Substitutions in a nanobody against Darcynin

The target was Darcynin, from Pseudomonadota, or possibly one domain of it: MNTAPETVTLFMLVKANRSWLDASADERQRNIATHLAPLLTQYEGALRLRYFDTEFYSARISDIWIWEAANHAVWQGFTEALRDTPFWNDFFEIKEILQGVEAQHL

The starting nanobody, numbered sequentially along its chain, was: QVQLVESGGGLVQAGGSLRLSCAASESISSLATMGWFRQAPGPEREFVATINFNFGLIYYRNSVKGRFTISRDNAKNTVYLQMNNMKPEDTAVYYCAASRWFPRERTGEYDYWGQGTQVTVSS

Computed backbone of the complex, before any changes:
Amino acid sequence: MNTAPETVTLFMLVKANRSWLDASADERQRNIATHLAPLLTQYEGALRLRYFDTEFYSARISDIWIWEAANHAVWQGFTEALRDTPFWNDFFEIKEILQGVEAQHL
Amino acid sequence: QVQLVESGGGLVQAGGSLRLSCAASESISSLATMGWFRQAPGPEREFVATINFNFGLIYYRNSVKGRFTISRDNAKNTVYLQMNNMKPEDTAVYYCAASRWFPRERTGEYDYWGQGTQVTVSS
Repeated sequence: MNTAPETVTLFMLVKANRSWLDASADERQRNIATHLAPLLTQYEGALRLRYFDTEFYSARISDIWIWEAANHAVWQGFTEALRDTPFWNDFFEIKEILQGVEAQHL
Repeated sequence: QVQLVESGGGLVQAGGSLRLSCAASESISSLATMGWFRQAPGPEREFVATINFNFGLIYYRNSVKGRFTISRDNAKNTVYLQMNNMKPEDTAVYYCAASRWFPRERTGEYDYWGQGTQVTVSS
């Protein structure tokens, strides 16, 4: 029954929209607390996030959100919920979502 | 490699207060999360508190809510744990931990650990 973990790693490449760039610190915090934090709490232990600010390196991609999900069902459930928030529909334009596996060799 | 150095441990009477500090060798803005865990006699470290810097989210173990406060000082690259109304069951070695991920309560999700500082609460 026990096999290698089937975790999936997703690289979400986004460009911040004017609605996010022009928001105050308080507005950003309020939207995080309202829309993102509940989802991160719901998926604790099954989904984790690492966040990179890339605006100084790319005009096309302002941020990369790296997600590690326990399996594809977790990723699907999370993204279905995320799609109903301003983070998917307003604050960021999702340019690409890449799936990869950790390389063992160069 | 991130190095974490705890300080502020010691002996305190029940009902007293103590403040722990954890200094990081890098800017804490380059770390996503820092937190505190503790280990009493026994095999496992238990979660105490965590703070996520990207989103400003703070989480506490239920048994310490209202008594313990986690905070940060970005200029000093330091995270604090203020422990008030301490109880004998708070006696443990307290460890600072950090991750470049958004983890919460699970020790296996933290990449960097301090050496620990002893906290003893006398009854």

Every structure and effect on binding described here came from computational prediction, and none was measured in a laboratory.

Mutant 1. With N54->H in CDR2 and W101->M and R106->H in CDR3, the nanobody was predicted to fall far short of the parent sequence, the best design so far. No reliable binding arrangement emerged. W101 had lain against target R48, L49, R50 and E68, while N54 only grazed target Y51 and R106 met target G45. Losing the broad tryptophan ring was a plausible cause, but the three effects could not be separated.

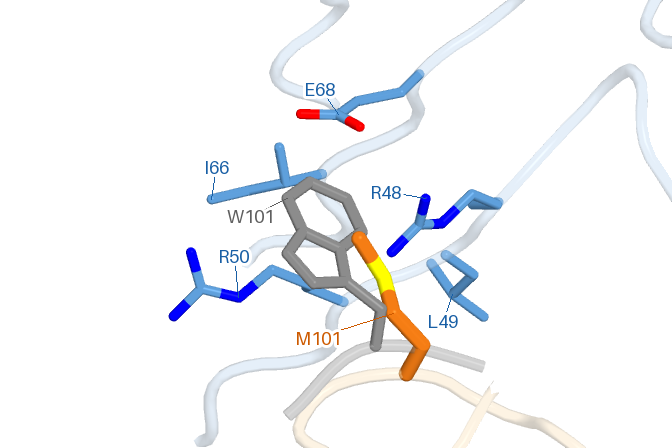
W101->M beside target R48, L49, R50, I66 and E68, with the old side chain gray, the new one orange and target residues blue. In every panel, a dashed line is a polar contact in that particular model; a bond that most other predictions lack is treated as absent in the text.

Mutant 2. Under F102->N in CDR3, predicted affinity went down sharply. F102 had rested on target L40 and L49, with a backbone-to-backbone hydrogen bond to L49, and the mutant could not be placed with confidence. Asparagine could in principle keep that bond, so the loss probably lay in offering a small polar group to two leucines.

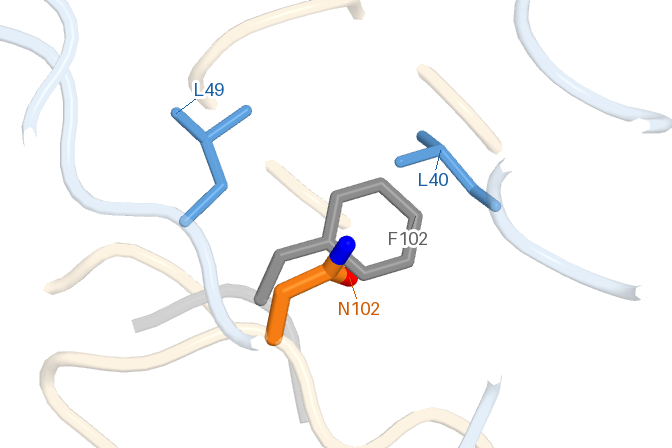
F102->N with target L40 and L49.

Mutant 3. Carrying R106->L in CDR3, the nanobody was expected to bind about as well as the parent sequence, which was retained. Arginine had touched target G45; leucine instead met neighboring E44 in the same loop and made a backbone hydrogen bond to it. Binder R104 also gained a backbone bond to that glutamate, and F102 traded target L40 for Y51, with no clear net benefit.

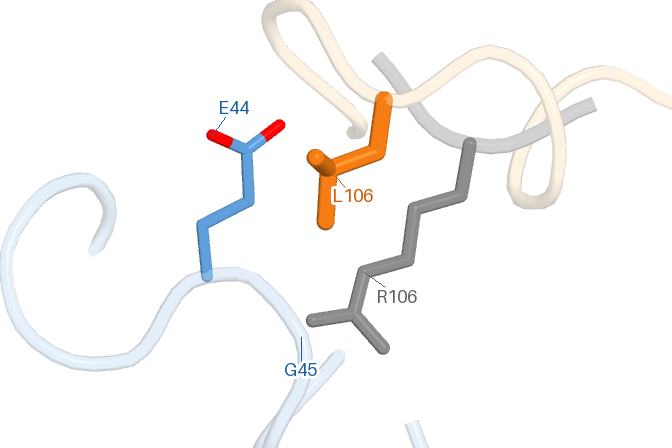
R106->L with target E44 and G45.

Mutant 4. For F55->A and L57->R in CDR2, with R100->V in CDR3, binding was expected to fall steeply. F55 had nestled against target I32, L36, L40 and L49, and L57 against target A37; now no dependable complex formed. Stripping away those hydrophobic contacts probably outweighed any relief of the repulsion between binder R100 and target R50.

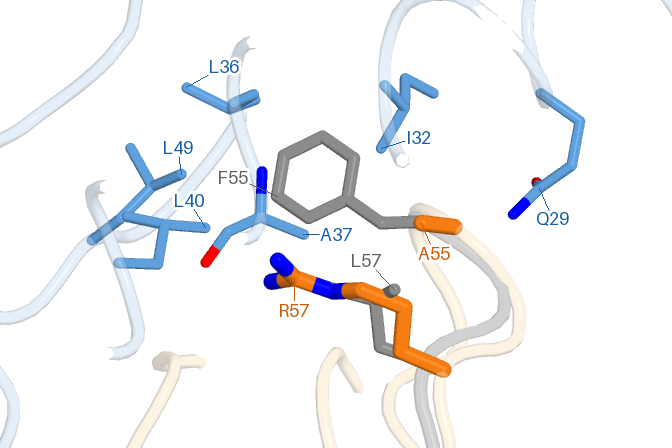
F55->A and L57->R laid onto the parent's pose, with target Q29, I32, L36, A37, L40 and L49.

Mutant 5. Against the parent sequence, G56->N in CDR2 with R104->V and R106->L in CDR3 won on predicted binding, and all three were carried forward. Where glycine had only brushed target Q29, N56 made a backbone hydrogen bond. V104 kept arginine's contact with target E44, L106 moved there from target G45, and both added backbone bonds to the glutamate. Since R106->L alone had tied, the gain presumably needed at least one of its companions.

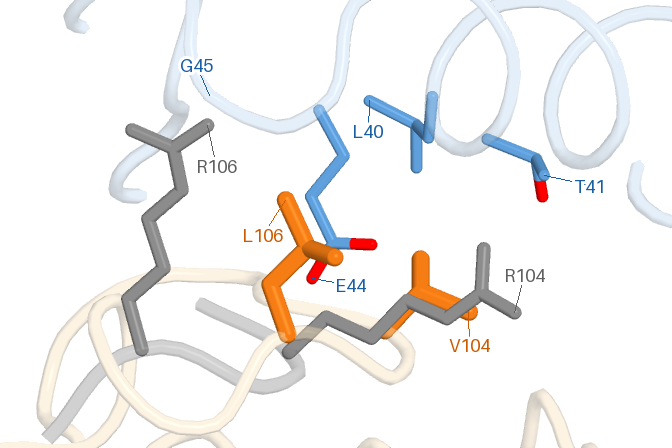
R104->V and R106->L with target L40, T41, E44 and G45.

Mutant 6. The combination of N54->Q in CDR2 with F102->Y and E109->P in CDR3 was predicted to underperform the new parent sequence badly. N54 had touched target Y51, F102 the target strand from L49 to Y51, and E109 target E44. No convincing complex remained. A longer amide, an added hydroxyl or a proline-constrained backbone could each have spoiled the fit.

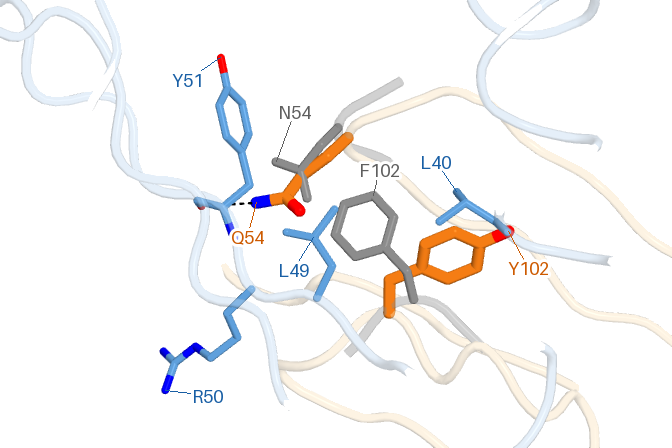
F102->Y and N54->Q with target L40, L49, R50 and Y51.

Mutant 7. As a result of S99->T in CDR3, modelled affinity was lost. Neither residue made lasting contact with the target, so the extra methyl group probably acted through loop shape. Binder N56 lost its bond to target Q29, and F102 exchanged target R50 and Y51 for L40.

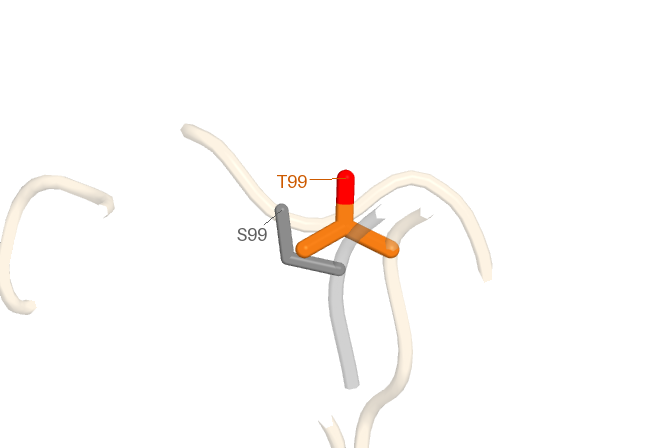
S99->T, with no target residue close enough to draw.

Mutant 8. Under Y110->W in CDR3, predicted affinity went down. Again, neither side chain steadily touched the target. Elsewhere, binder R100 moved close to the like-charged target R50, while F55, Y59 and F102 each lost some packing, although F55 gained a hydrogen bond. The larger ring may have nudged the binding loops.

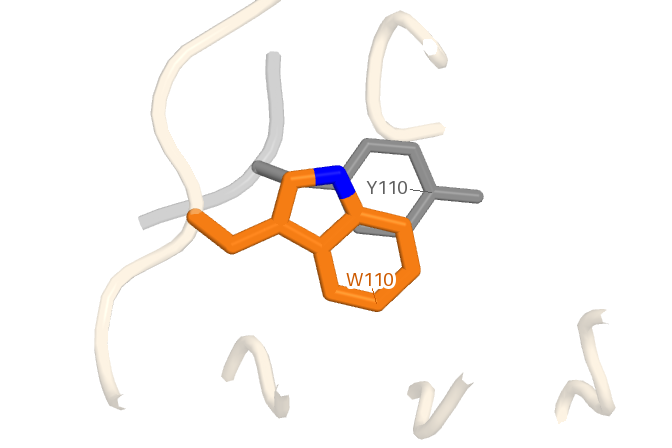
Y110->W, with no target residue near enough to show.

Mutant 9. Carrying I28->L in CDR1, the nanobody was predicted to bind much like the parent sequence, and the substitution was not kept. Neither isomer engaged the target steadily, and the contacts elsewhere stayed the same.

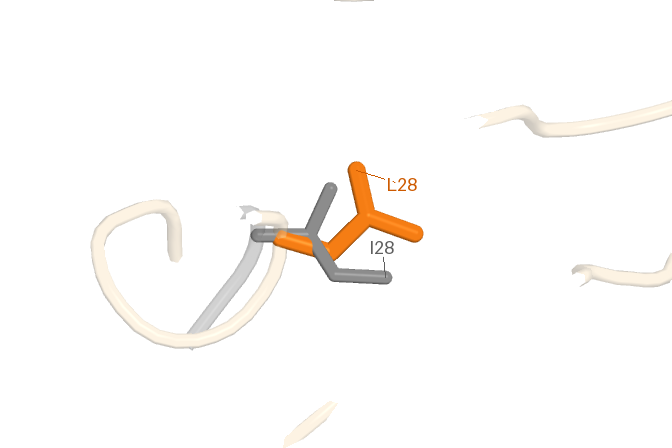
I28->L, with no target residue within drawing range.

Mutant 10. For V104->H in CDR3, binding was expected to fall. Histidine still touched target E44 and reached target L40, hydrogen bonding to its backbone, but gave up valine's backbone bond to E44. Binder F55 and Y59 also lost contact with target Y51 and A37, respectively. The new bond apparently did not repay the cost of accommodating a ring.

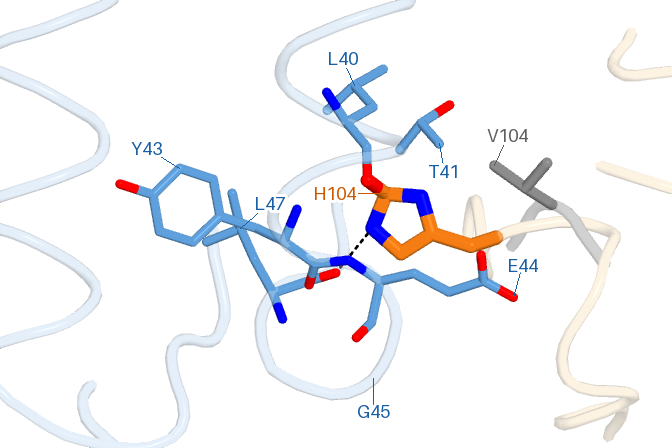
V104->H with target L40, T41, Y43, E44, G45 and L47.

Mutant 11. Against the parent sequence, F102->V lost heavily on predicted binding. Valine kept the backbone bond and packing with target L49 but no longer reached R50 or Y51. The nanobody shifted, and CDR2 lost contacts with target Y51 and Q29. Together with the asparagine result, this suggested that the site needed the phenyl ring's reach as well as its hydrophobicity.

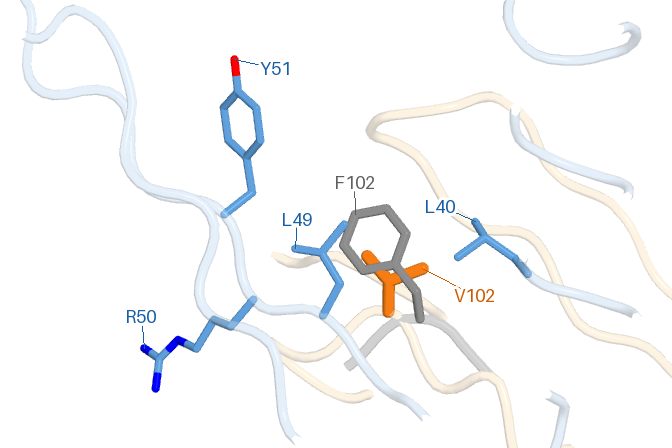
F102->V with target L40, L49, R50 and Y51.

Mutant 12. As a result of V104->T, computed affinity was lost. Threonine kept the backbone bond to target E44 and replaced valine's packing there with another hydrogen bond. With the shape nearly unchanged, the cost of pulling water off the hydroxyl may have exceeded what that bond returned.

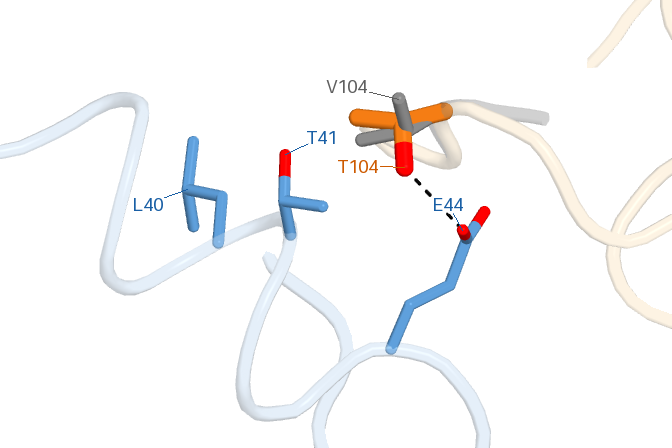
V104->T with target L40, T41 and E44.

Mutant 13. The set F55->P, Y59->D and L106->D was predicted to underperform the parent sequence by a wide margin. F55 had contacted target I32, L36, Y51 and W65, Y59 target A37, and L106 target E44. The mutant found no reliable placement. It had lost two aromatic rings from CDR2 and put a negative charge where leucine had met a glutamate, any of which might have hurt.

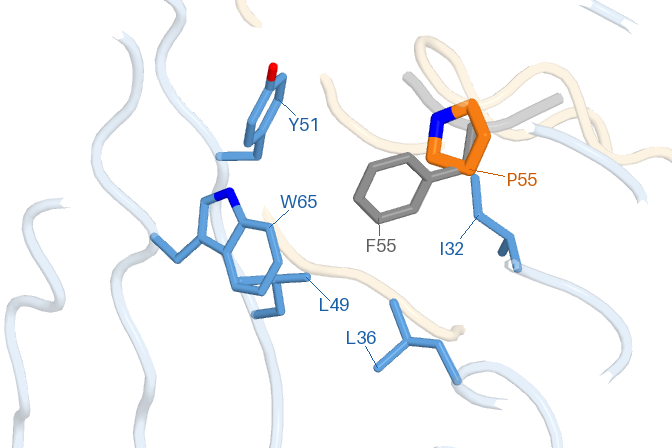
F55->P with target I32, L36, L49, Y51 and W65.

Mutant 14. Under F55->L, R100->D and E105->H, predicted affinity went down. The CDR3 changes looked helpful: D100 made a backbone bond to target R50, which arginine had scarcely reached, and H105 kept its backbone bond to target E44 without the charge repulsion. However, L55 held only target I32 and W65, losing L36 and Y51. That smaller footprint was a likely culprit, though it was not tested alone.

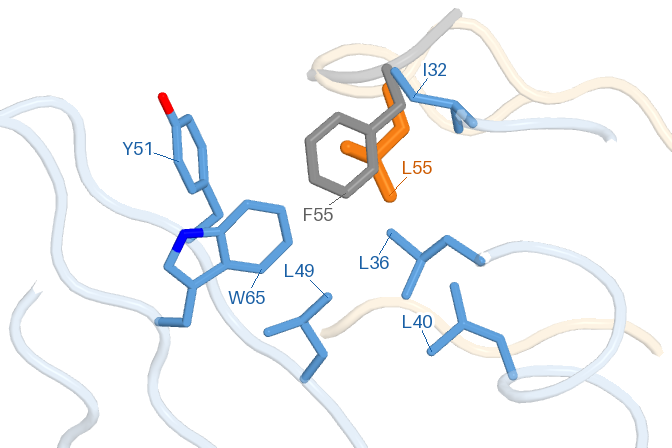
F55->L with target I32, L36, L40, L49, Y51 and W65.

Mutant 15. Carrying F55->N, the nanobody was predicted to be a far weaker binder than the parent sequence. Removing this one ring from target I32, L36, Y51 and W65 left no trustworthy complex. A small amide presumably could not cover that hydrophobic patch between helix and strands.

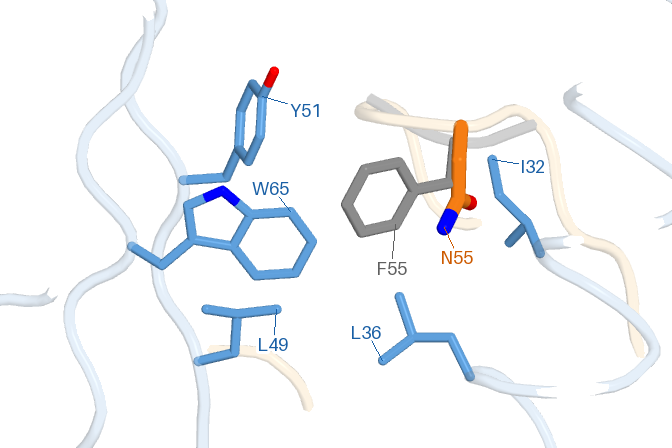
F55->N laid onto the parent's pose, with target I32, L36, L49, Y51 and W65.

Mutant 16. For L106->S, binding was expected to fall drastically. Leucine had leaned on target E44 and made a backbone bond to it; with serine, the binding arrangement became uncertain. Because arginine had earlier served about as well as leucine, the position seemed to need a side chain with a substantial hydrocarbon portion.

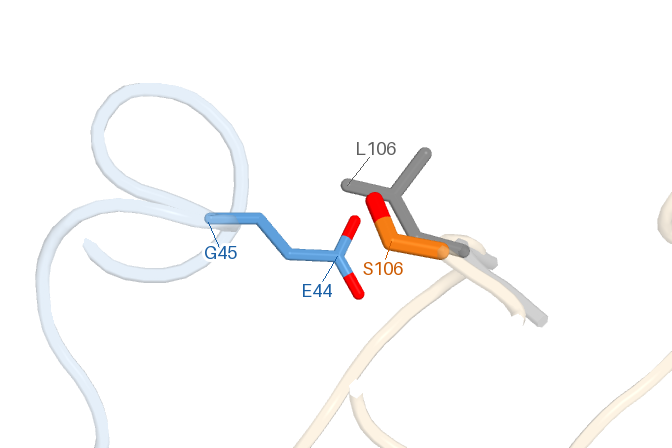
L106->S with target E44 and G45.

Mutant 17. Against the parent sequence, L57->R lost by a large margin on predicted binding. Leucine had sat against I32 and A37 on the target's helical surface, and the mutant could not be confidently positioned. A long, charged side chain was probably a poor match for those nonpolar neighbors.

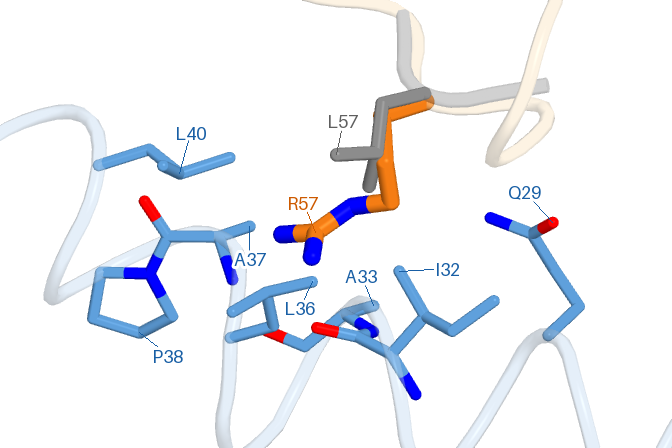
L57->R laid onto the parent's pose, with target Q29, I32, A33, L36, A37, P38 and L40.

Mutant 18. With L57->M, modelled affinity was neither clearly gained nor lost, so leucine stayed. Methionine kept target I32 and A37 and added L36 and L40. The site appeared to accept either hydrophobic chain, and wider contact brought no evident advantage.

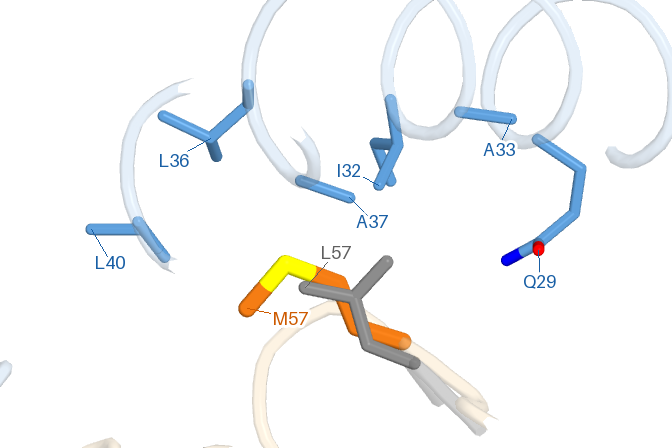
L57->M with target Q29, I32, A33, L36, A37 and L40.

Mutant 19. The substitution P103->A in CDR3 was predicted to outperform the parent sequence by a wide margin, and it was kept. Both residues only skimmed target E44, so local contacts did not explain the gain. Elsewhere, binder F55 gained target L40 and a backbone bond to Q29 while losing Y51. Binder Y59 traded packing at target A37 for a hydrogen bond to T41, and F102 lost its packing against target L49. Releasing proline's constraint may have let both loops settle more favorably.

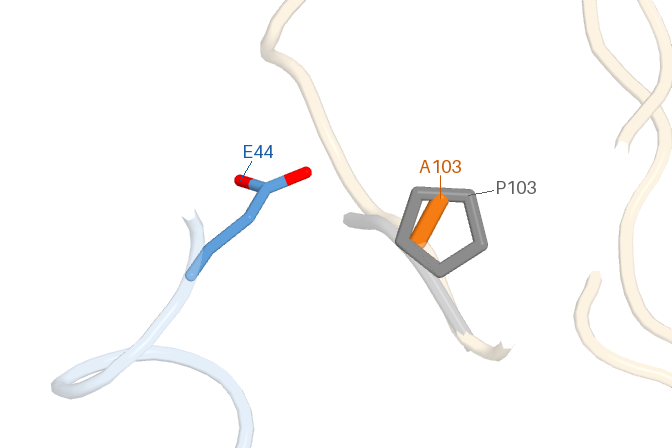
P103->A with target E44.

The best design overall carried G56->N, P103->A, R104->V and R106->L, and was predicted to bind far better than the start, with a confidently modelled interface. Its sequence was: QVQLVESGGGLVQAGGSLRLSCAASESISSLATMGWFRQAPGPEREFVATINFNFNLIYYRNSVKGRFTISRDNAKNTVYLQMNNMKPEDTAVYYCAASRWFAVELTGEYDYWGQGTQVTVSS

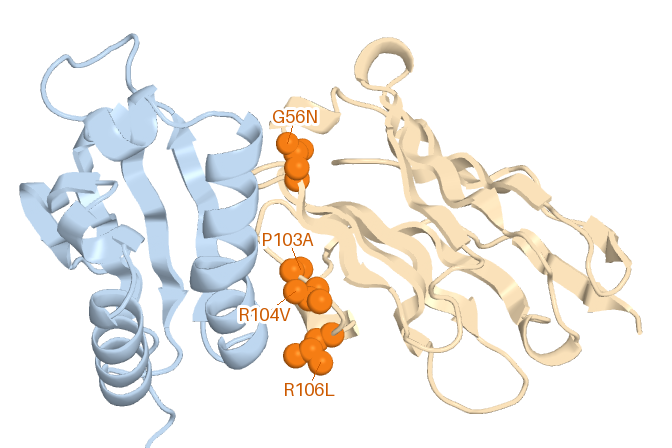
The whole final complex, with the target pale blue, the binder pale orange and side chains that differ from the start as orange spheres.

So what did this target want? In CDR2, the predictions favored phenylalanine at 55 against target I32, L36, L40, L49 and W65, with leucine or methionine at 57 beside target I32 and A37. Around them, binder N56 and Y59 hydrogen bonded to target Q29 and T41, respectively.

In CDR3, they favored phenylalanine at 102, its backbone paired with target L49, followed by alanine at 103, with nonpolar valine at 104 and leucine at 106 against target E44. Binder W101 covered target R48 to R50 and E68, and binder E109 and D111 formed salt bridges with target R48, although none of these three was tested alone.

The predictions argued against small or polar replacements at binder positions 55 and 102, arginine at 57, histidine or threonine at 104, serine at 106, and extra bulk at 99 or 110. On the whole, they favored preserving hydrophobic packing and backbone hydrogen bonds over trading them for new polar side-chain contacts.